The target is a YbaB/EbfC DNA-binding family protein from Actinoallomurus.

Target sequence: MGKASERQDSPVTGTAADGMVRVSFGADGLIKSVTIAPQAKRLAMGDIADAVLEALSAAQEELLRRVADGRREADQEAAQRLSRELEEINAEYLRQTAVYQQMGAEILKRMDG

Starting antibody Fv, with heavy (HC) and light (LC) chains each numbered sequentially: VH: QVQLQESGPGLVKPSETLSLTCTVSGFYVGLYSLHWVRQAPGKGLEWLGVIRSNGSTNYNTPFTSRLTISVDTSKNQFSLKLSSVTAADTAVYYCARLFNGYFDHWGQGTLVTVSS VL: EIVLTQSPDFQSVTPKEKVTITCRASQSIDSYLHWYQQKPDQSPKLLIKHAFLLASGIPSRFSGSGSGTDFTLTINSLEAEDAATYYCQQYIDKRATFGQGTKLEIK

A model of the two together, with the target as the first chain:
């Protein structure tokens, strides 16, 4: 009986770019791995960063889905709160990605020669 | 600020090829599964197909012989061609981006009428 | 092939009432079922993802539930702007499938 509930500790994964980027979480909520397929090395650095964030967001949504499935309808309010929190994290990433892309563009301009 | 915008002729003659382009901004087309969905007047949503970031495609069964979806990464666009059209192909055509199993962004849609 | 069947096809409702729309999948899709709202002459708008997660900017009067084959969209206190057609959708088999739609009208 308890073995079924313990299987909920399986690693949570999310993917982006149709599987070119994969992020895995452990049951403790910490990142376990980031895998980038060889095909992705032709992407710009900002695009790879975007794909990692998207894979992370997908993994977080899967964690929320598994928690809700394990606790059923009683957790509907908690799941909605977590969804709003994920939205805030994604918005912060978009702001920070724009900063890094601007910094990268400025560095490239200074390296012209 | 992810945006998708369909463009192309609003009128196509029967037996000819319907050709549409989706221009996107706020993301790189090469990172996502990109889809075409249509809606005949007064009808529901009908999935047409997908092009994946690796260039592979999957088309809904009724369209496998007539549909081509392609991508132009240099222009950040993807396209739809539907050959041998009839009046049954009159619909609003949407491009849409898939994320984690759902369509998180849609174009505004463009009406294509197939008429003589 | 996975078929999504919605019920009812059409419902005429009074403001402030609770509205329930169902979607049934022909086979289990776990909780990988999504809902969209489409107002006349507009593109679909994501409403609920993964059966119960509210999309960004969607009012809390909307909620979703279900897992397996039976899913429900609920509007707890209908507003006039909720008059629209609602669609369920899945992609577990790498093919998008939509329900046939449920049209809500205001009395």
């Amino acid at each position: 009986m308890g073995k079924a509930s313990e299987r909920q500790d399986s690693p949570v994964t999310g993917t982006a770019a149709d599987g070119m980027v994969r992020v895995s979480f452990g049951a403790d909520g910490l990142i376990k791995s980031v895998t980038i397929a060889p095909q992705a090395k032709r992407l710009a650095m900002g695009d790879i960063a975007d794909a990692v964030l998207e894979a992370l967001s997908a993994a977080q949504e899967e964690l929320l889905r598994r928690v809700a499935d394990g606790r059923r309808e009683a957790d509907q309010e908690a799941a909605q709160r977590l969804s709003r929190e994920l939205e805030e994290i994604n918005a912060e990433y978009l702001r920070q990605t724009a900063v890094y892309q601007q910094m990268g563009a400025e560095i490239l301009k200074r390296m012209d020669g | 600020q992810v945006q998708l915008q369909e463009s192309g002729p609003g009128l196509v003659k029967p037996s000819e090829t319907l050709s549409l382009t989706c221009t996107v901004s706020g993301f790189y087309v090469g990172l996502y599964s990109l889809h075409w969905v249509r809606q005949a007047p007064g009808k529901g949503l009908e999935w047409l197909g997908v092009i994946r970031s690796n260039g592979s495609t999957n088309y809904n069964t009724p369209f496998t012989s007539r549909l081509t979806i392609s991508v132009d990464t240099s222009k950040n666009q993807f396209s739809l061609k539907l050959s041998s059209v009839t009046a049954a192909d009159t619909a609003v055509y949407y491009c849409a981006r898939l994320f984690n199993g759902y369509f998180d962004h849609w174009g505004q849609g463009t009406l294509v009428t197939v008429s003589s | 092939e996975i078929v999504l069947t919605q019920s009812p096809d059409f419902q005429s409702v009074t403001p402030k009432e609770k509205v329930t729309i169902t979607c049934r999948a022909s086979q289990s899709i776990d909780s990988y079922l999504h809902w969209y709202q489409q107002k006349p002459d507009q593109s679909p708008k994501l409403l609920i993802k993964h059966a119960f997660l509210l999309a960004s900017g969607i009012p809390s009067r909307f909620s979703g539930s279900g897992s397996g084959t039976d899913f429900t969209l609920t509007i707890n206190s209908l507003e006039a702007e909720d008059a629209a057609t609602y669609y369920c959708q899945q992609y577990i088999d790498k093919r998008a499938t939509f329900g046939q739609g449920t049209k809500l009208e205001i009395k």

All structures and outcomes described here are computational predictions, and none has been checked by experiment.

The mutant HC Ser33Ala/Phe103Leu is predicted to be tolerated, leaving the starting design as the current lead. Alanine cannot keep the serine's hydrogen bond to target Asp18, and HC Ser53 loses its bond to the target Ala17 backbone, so both bonds seem dispensable. HC residue 103 makes no lasting contact in either form.

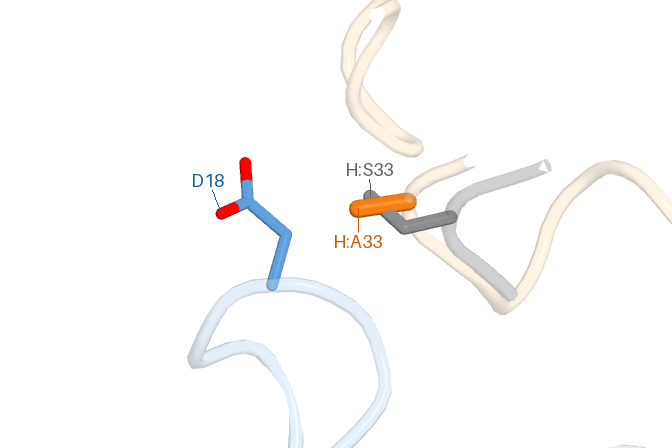
HC Ser33Ala beside target Asp18, with the old side chain in gray, the new one in orange and target residues in blue. The close-ups each come from a single predicted structure, whose polar contacts are dashed; the description keeps to bonds found in a majority of the models.

LC Tyr32Gln/Leu54Val is predicted to bind worse than the current lead. The tyrosine hydrogen-bonds to target Glu62 and Arg65 and lies against the arginine, whereas glutamine only grazes Arg65, perhaps for want of a broad ring. HC Tyr32 also loses its bond to target Glu54. Neither residue at LC 54 steadily touches the target.

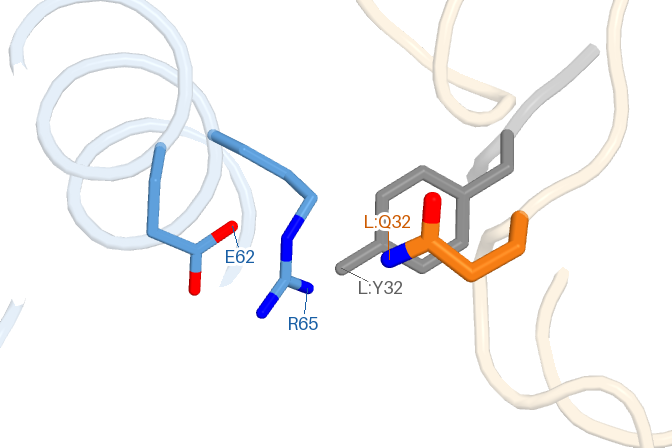
LC Tyr32Gln with target Glu62 and Arg65.

HC Leu31Gly with LC Ser31Glu is predicted to be severely damaging. The leucine rests on target Leu43 and Asp47 and bonds to Ala17 backbone to backbone, while the serine hydrogen-bonds to target Arg65. The mutant cannot be placed reliably, so lost packing and a looser loop at the glycine are only possible causes.

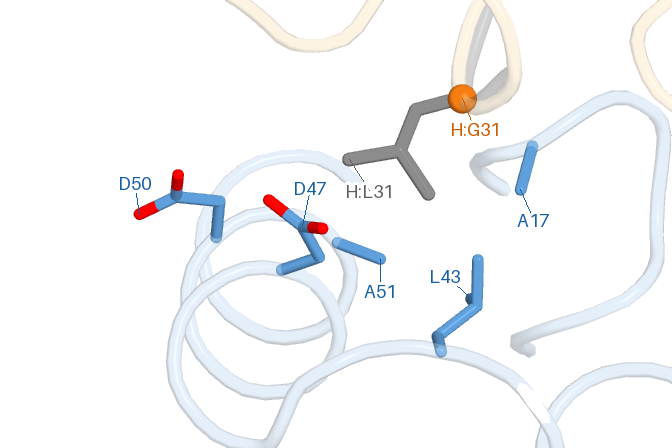
HC Leu31Gly overlaid on the earlier pose, with target Ala17, Leu43, Asp47, Asp50 and Ala51.

For LC Phe52Leu/Ser56Arg, the prediction is worse binding. The phenylalanine covers Ala68 on a target helix, and the serine has no steady partner. Leucine may cover that small side chain less well, but no dependable complex emerges to show this.

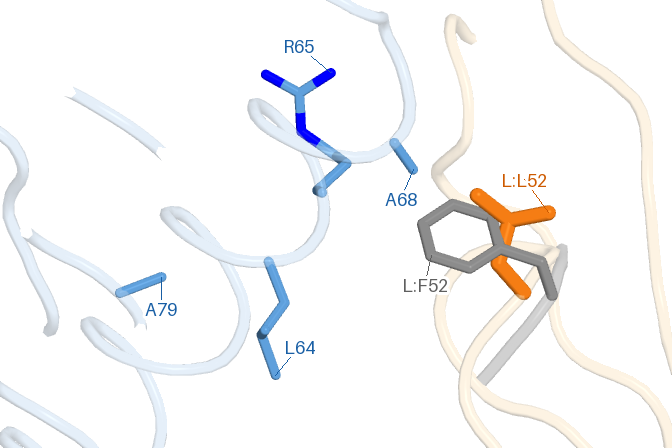
LC Phe52Leu with target Leu64, Arg65, Ala68 and Ala79.

HC Phe99Leu/Tyr102Phe is predicted to bind far worse. In the current lead, HC Phe99 lies across target Glu54, Ser57 and Ala58, and HC Tyr102 hydrogen-bonds to target Glu61. The mutations remove a ring from one and the bonding hydroxyl from the other. Either could matter, and the resulting binding mode is uncertain.

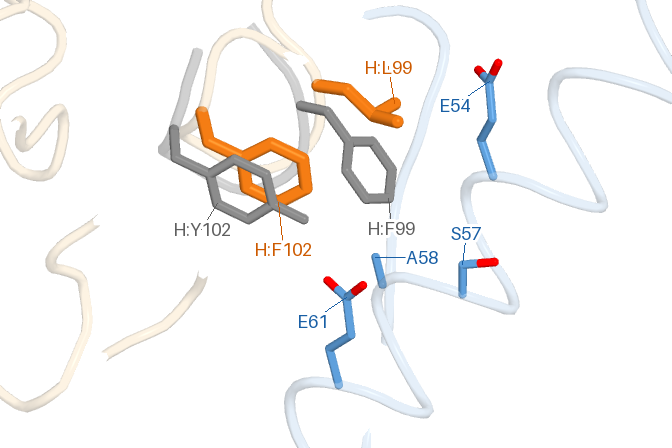
HC Phe99Leu/Tyr102Phe with target Glu54, Ser57, Ala58 and Glu61.

Combining HC Leu31Tyr with LC Phe52Asn is predicted to be highly damaging. No credible arrangement is found for the mutant. A rigid tyrosine may fit poorly against target Leu43 and Asp47, while polar asparagine offers little to the methyl group of target Ala68.

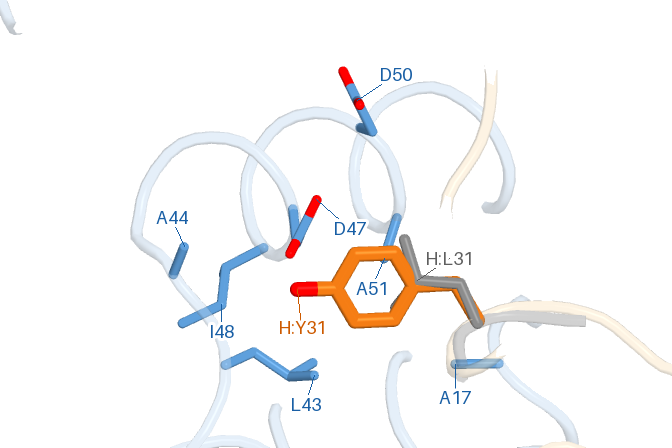
HC Leu31Tyr overlaid on the earlier pose, with target Ala17, Leu43, Ala44, Asp47, Ile48, Asp50 and Ala51.

HC Leu31Ser/Phe99Leu is predicted to bind much worse. Both mutations shrink hydrophobic side chains, one facing target Leu43 and the other target Ala58. Reduced burial is a plausible explanation, although the new contacts cannot be assigned.

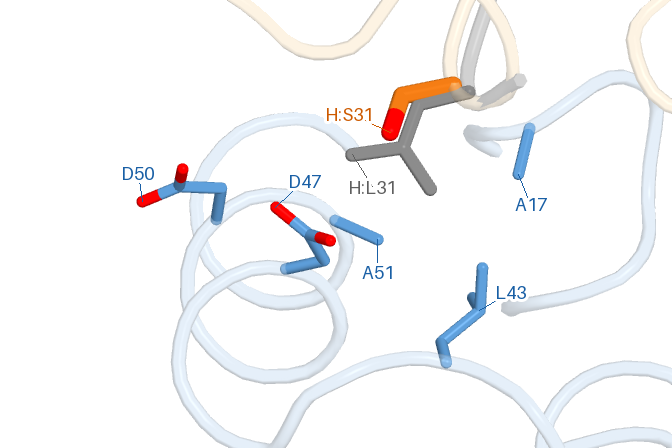
HC Leu31Ser overlaid on the earlier pose, with target Ala17, Leu43, Asp47, Asp50 and Ala51.

LC Asp30Tyr/Leu53Gln is predicted to be damaging. The antibody settles into a different pose, where the new tyrosine meets target Val67 and Gln76; the aspartate had no stable contact. LC residue 53 trades hydrophobic packing on target Leu64 for a glancing contact with Glu87, and the new arrangement apparently fails to compensate.

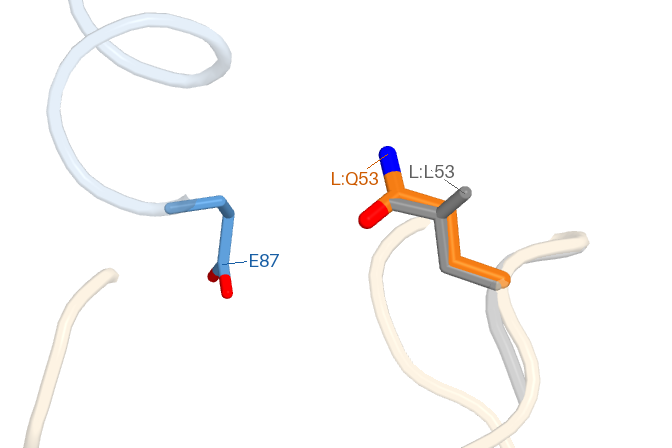
LC Leu53Gln near target Glu87, with the old binder overlaid on the new pose.

HC Phe99Asn together with LC Ser31Tyr/Leu54Ser is predicted to bind far worse. The ring over target Glu54, Ser57 and Ala58 becomes a small amide, and a bulky tyrosine replaces the serine bonded to target Arg65. LC Leu54 has no regular contact to lose. Without a trustworthy structure, the cause remains open.

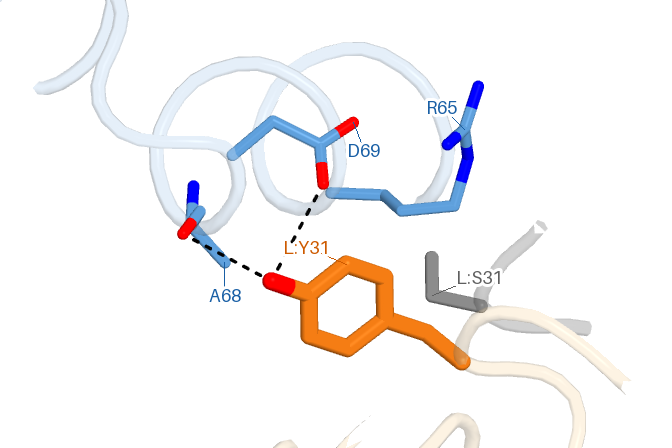
LC Ser31Tyr with target Arg65, Ala68 and Asp69.

HC Tyr32Gln/Phe99Met is predicted to be strongly damaging. Both original rings press on target Glu54, and the tyrosine also hydrogen-bonds to it. Flexible replacements may cover this helix less effectively, though their placement is unresolved.

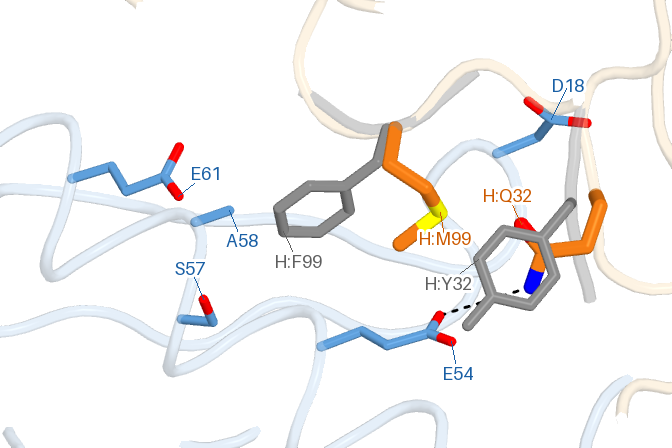
HC Tyr32Gln/Phe99Met with target Asp18, Glu54, Ser57, Ala58 and Glu61.

HC Leu31Met with LC Ala55Ser is predicted to be advantageous and becomes the current lead. Methionine keeps the packing on target Leu43 and Asp47, extends it to Ala17, and moves its backbone bond from Ala17 to Asp18. An unbranched hydrophobic chain may adapt better here, but LC Ser55, despite lacking a steady contact, could contribute indirectly. Elsewhere, the HC Gly30 backbone gains a bond to target Arg42, and LC Phe52 and Leu53 gain packing on target Leu64 and Glu61, respectively. HC Tyr32, Arg52 and Ser53 give up some contacts.

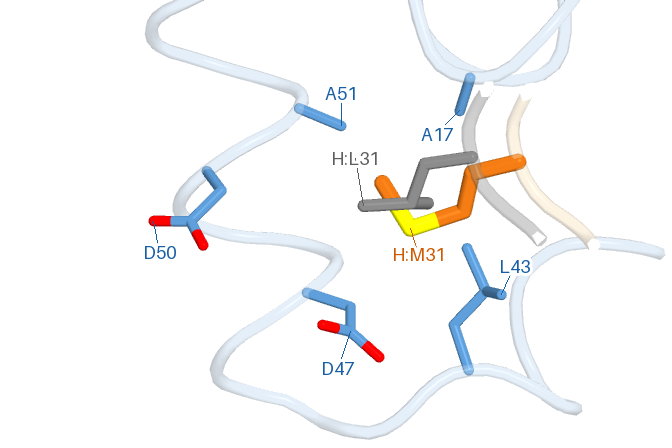
HC Leu31Met with target Ala17, Leu43, Asp47, Asp50 and Ala51.

HC Gly30Ile/Phe99Tyr with LC Asp30Gly is predicted to bind better, and all these mutations pass into the current lead. Isoleucine replaces glycine's backbone bond to target Arg42 with packing against Arg42 and Leu43. Tyrosine keeps a ring on target Glu54 and Ala58 and adds hydrogen bonds to their backbone. LC residue 30 stays marginal, brushing target Ala4 instead of Arg65. Together the gains seem to outweigh losses such as the bond from HC Ser33 to target Asp18.

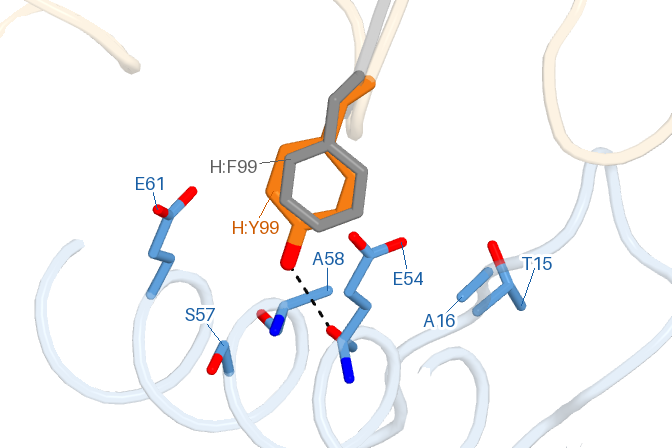
HC Phe99Tyr with target Thr15, Ala16, Glu54, Ser57, Ala58 and Glu61.

HC Met31Leu/Ser53Gly/Tyr99Phe is predicted to be very damaging. Leucine returns the backbone bond from target Asp18 to Ala17, and glycine forfeits the serine's hydrogen bonds to Asp18. Phenylalanine still packs but no longer bonds to the backbone of target Glu54 and Ala58. Weaker anchoring on both loop and helix probably explains the result.

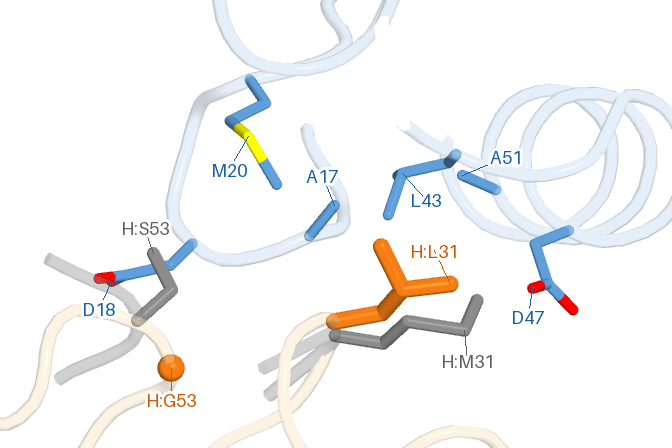
HC Met31Leu/Ser53Gly with target Ala17, Asp18, Met20, Leu43, Asp47 and Ala51.

With HC Tyr102His and LC Phe52His, the antibody is predicted to bind far worse. HC His102 keeps a hydrogen bond to target Glu61 but loses the packing. LC His52 retains target Ala68 and bonds to Asp69, yet no longer lies against Arg65 or Arg72. The bond from HC Tyr32 to target Glu54 also disappears. Polar contacts appear not to replace the coverage of the larger rings.

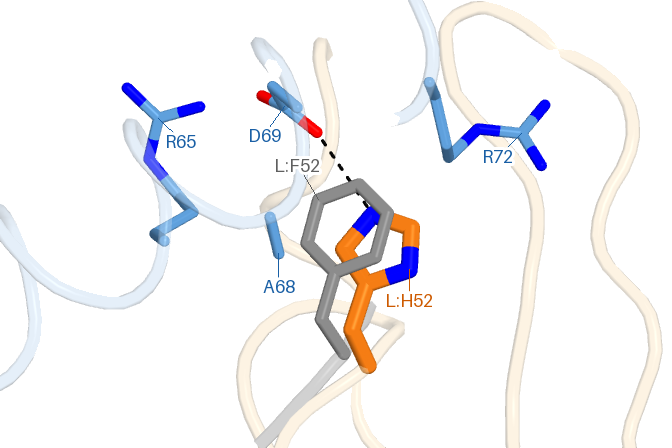
LC Phe52His with target Arg65, Ala68, Asp69 and Arg72.

HC Tyr99Met plus LC Ser31Ile is predicted to be severely damaging. Methionine lacks the ring and hydroxyl that tyrosine presents to target Glu54 and Ala58, and the isoleucine side chain cannot hydrogen-bond to target Arg65. These are likely costs, but the modelled complex is too uncertain to confirm them.

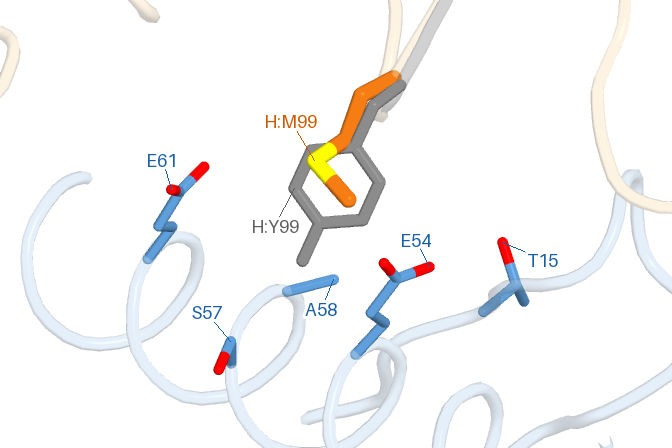
HC Tyr99Met overlaid on the earlier pose, with target Thr15, Glu54, Ser57, Ala58 and Glu61.

HC Ser33Ala/Gly101Asp is predicted to be advantageous and takes over as the current lead. Aspartate forms a salt bridge with target Arg7 where glycine had no persistent contact, while HC residue 33 only skims target Asp18 before and after. LC Ser67 gains a hydrogen bond to target Asp69, and LC His50 loses one to target Glu61. The charge pair is a plausible contributor, although neither mutation is tested alone.

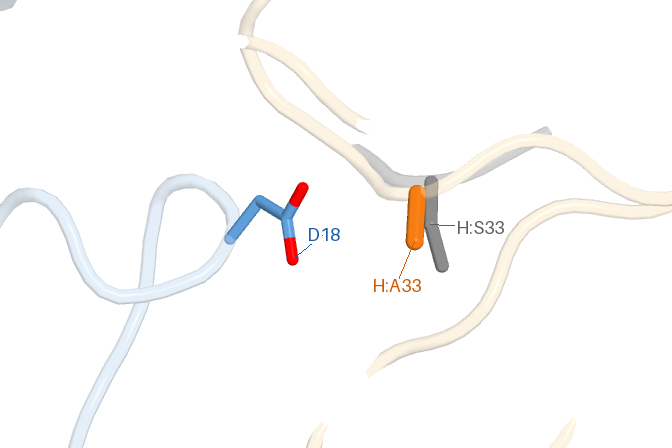
HC Ser33Ala with target Asp18.

The best design overall carries HC Gly30Ile/Leu31Met/Ser33Ala/Phe99Tyr/Gly101Asp and LC Asp30Gly/Ala55Ser. It is predicted to bind far better than the starting antibody, with a confidently modelled interface.

Final sequence: VH: QVQLQESGPGLVKPSETLSLTCTVSGFYVIMYALHWVRQAPGKGLEWLGVIRSNGSTNYNTPFTSRLTISVDTSKNQFSLKLSSVTAADTAVYYCARLYNDYFDHWGQGTLVTVSS VL: EIVLTQSPDFQSVTPKEKVTITCRASQSIGSYLHWYQQKPDQSPKLLIKHAFLLSSGIPSRFSGSGSGTDFTLTINSLEAEDAATYYCQQYIDKRATFGQGTKLEIK

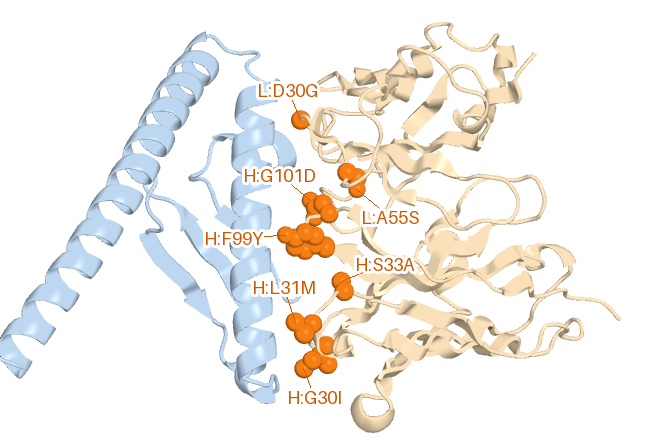
The final complex, with the target in pale blue, the binder in pale orange and side chains that differ from the start as orange spheres.

The predictions favor a binder that holds the target's loops and helices together. On the loop side, this means hydrophobic isoleucine and methionine at HC 30 and 31 against target Leu43, with HC Arg52 and Ser53 supplying charge and hydrogen bonds to target Asp18. On the helices, they favor tyrosines that both pack and bond: HC 32 and 99 at target Glu54, HC 102 at Glu61, and LC 32 at Glu62 and Arg65. A small polar residue at LC 31, phenylalanine at LC 52, leucine at LC 53 and an acid at HC 101 facing target Arg7 complete the preferred surface.

Because the mutations come in groups, the warnings about single positions are inferences. The predictions disfavor non-aromatic residues at HC 99, tiny or aromatic residues at HC 31, larger side chains at LC 31, and shrinking or removing the other interface rings.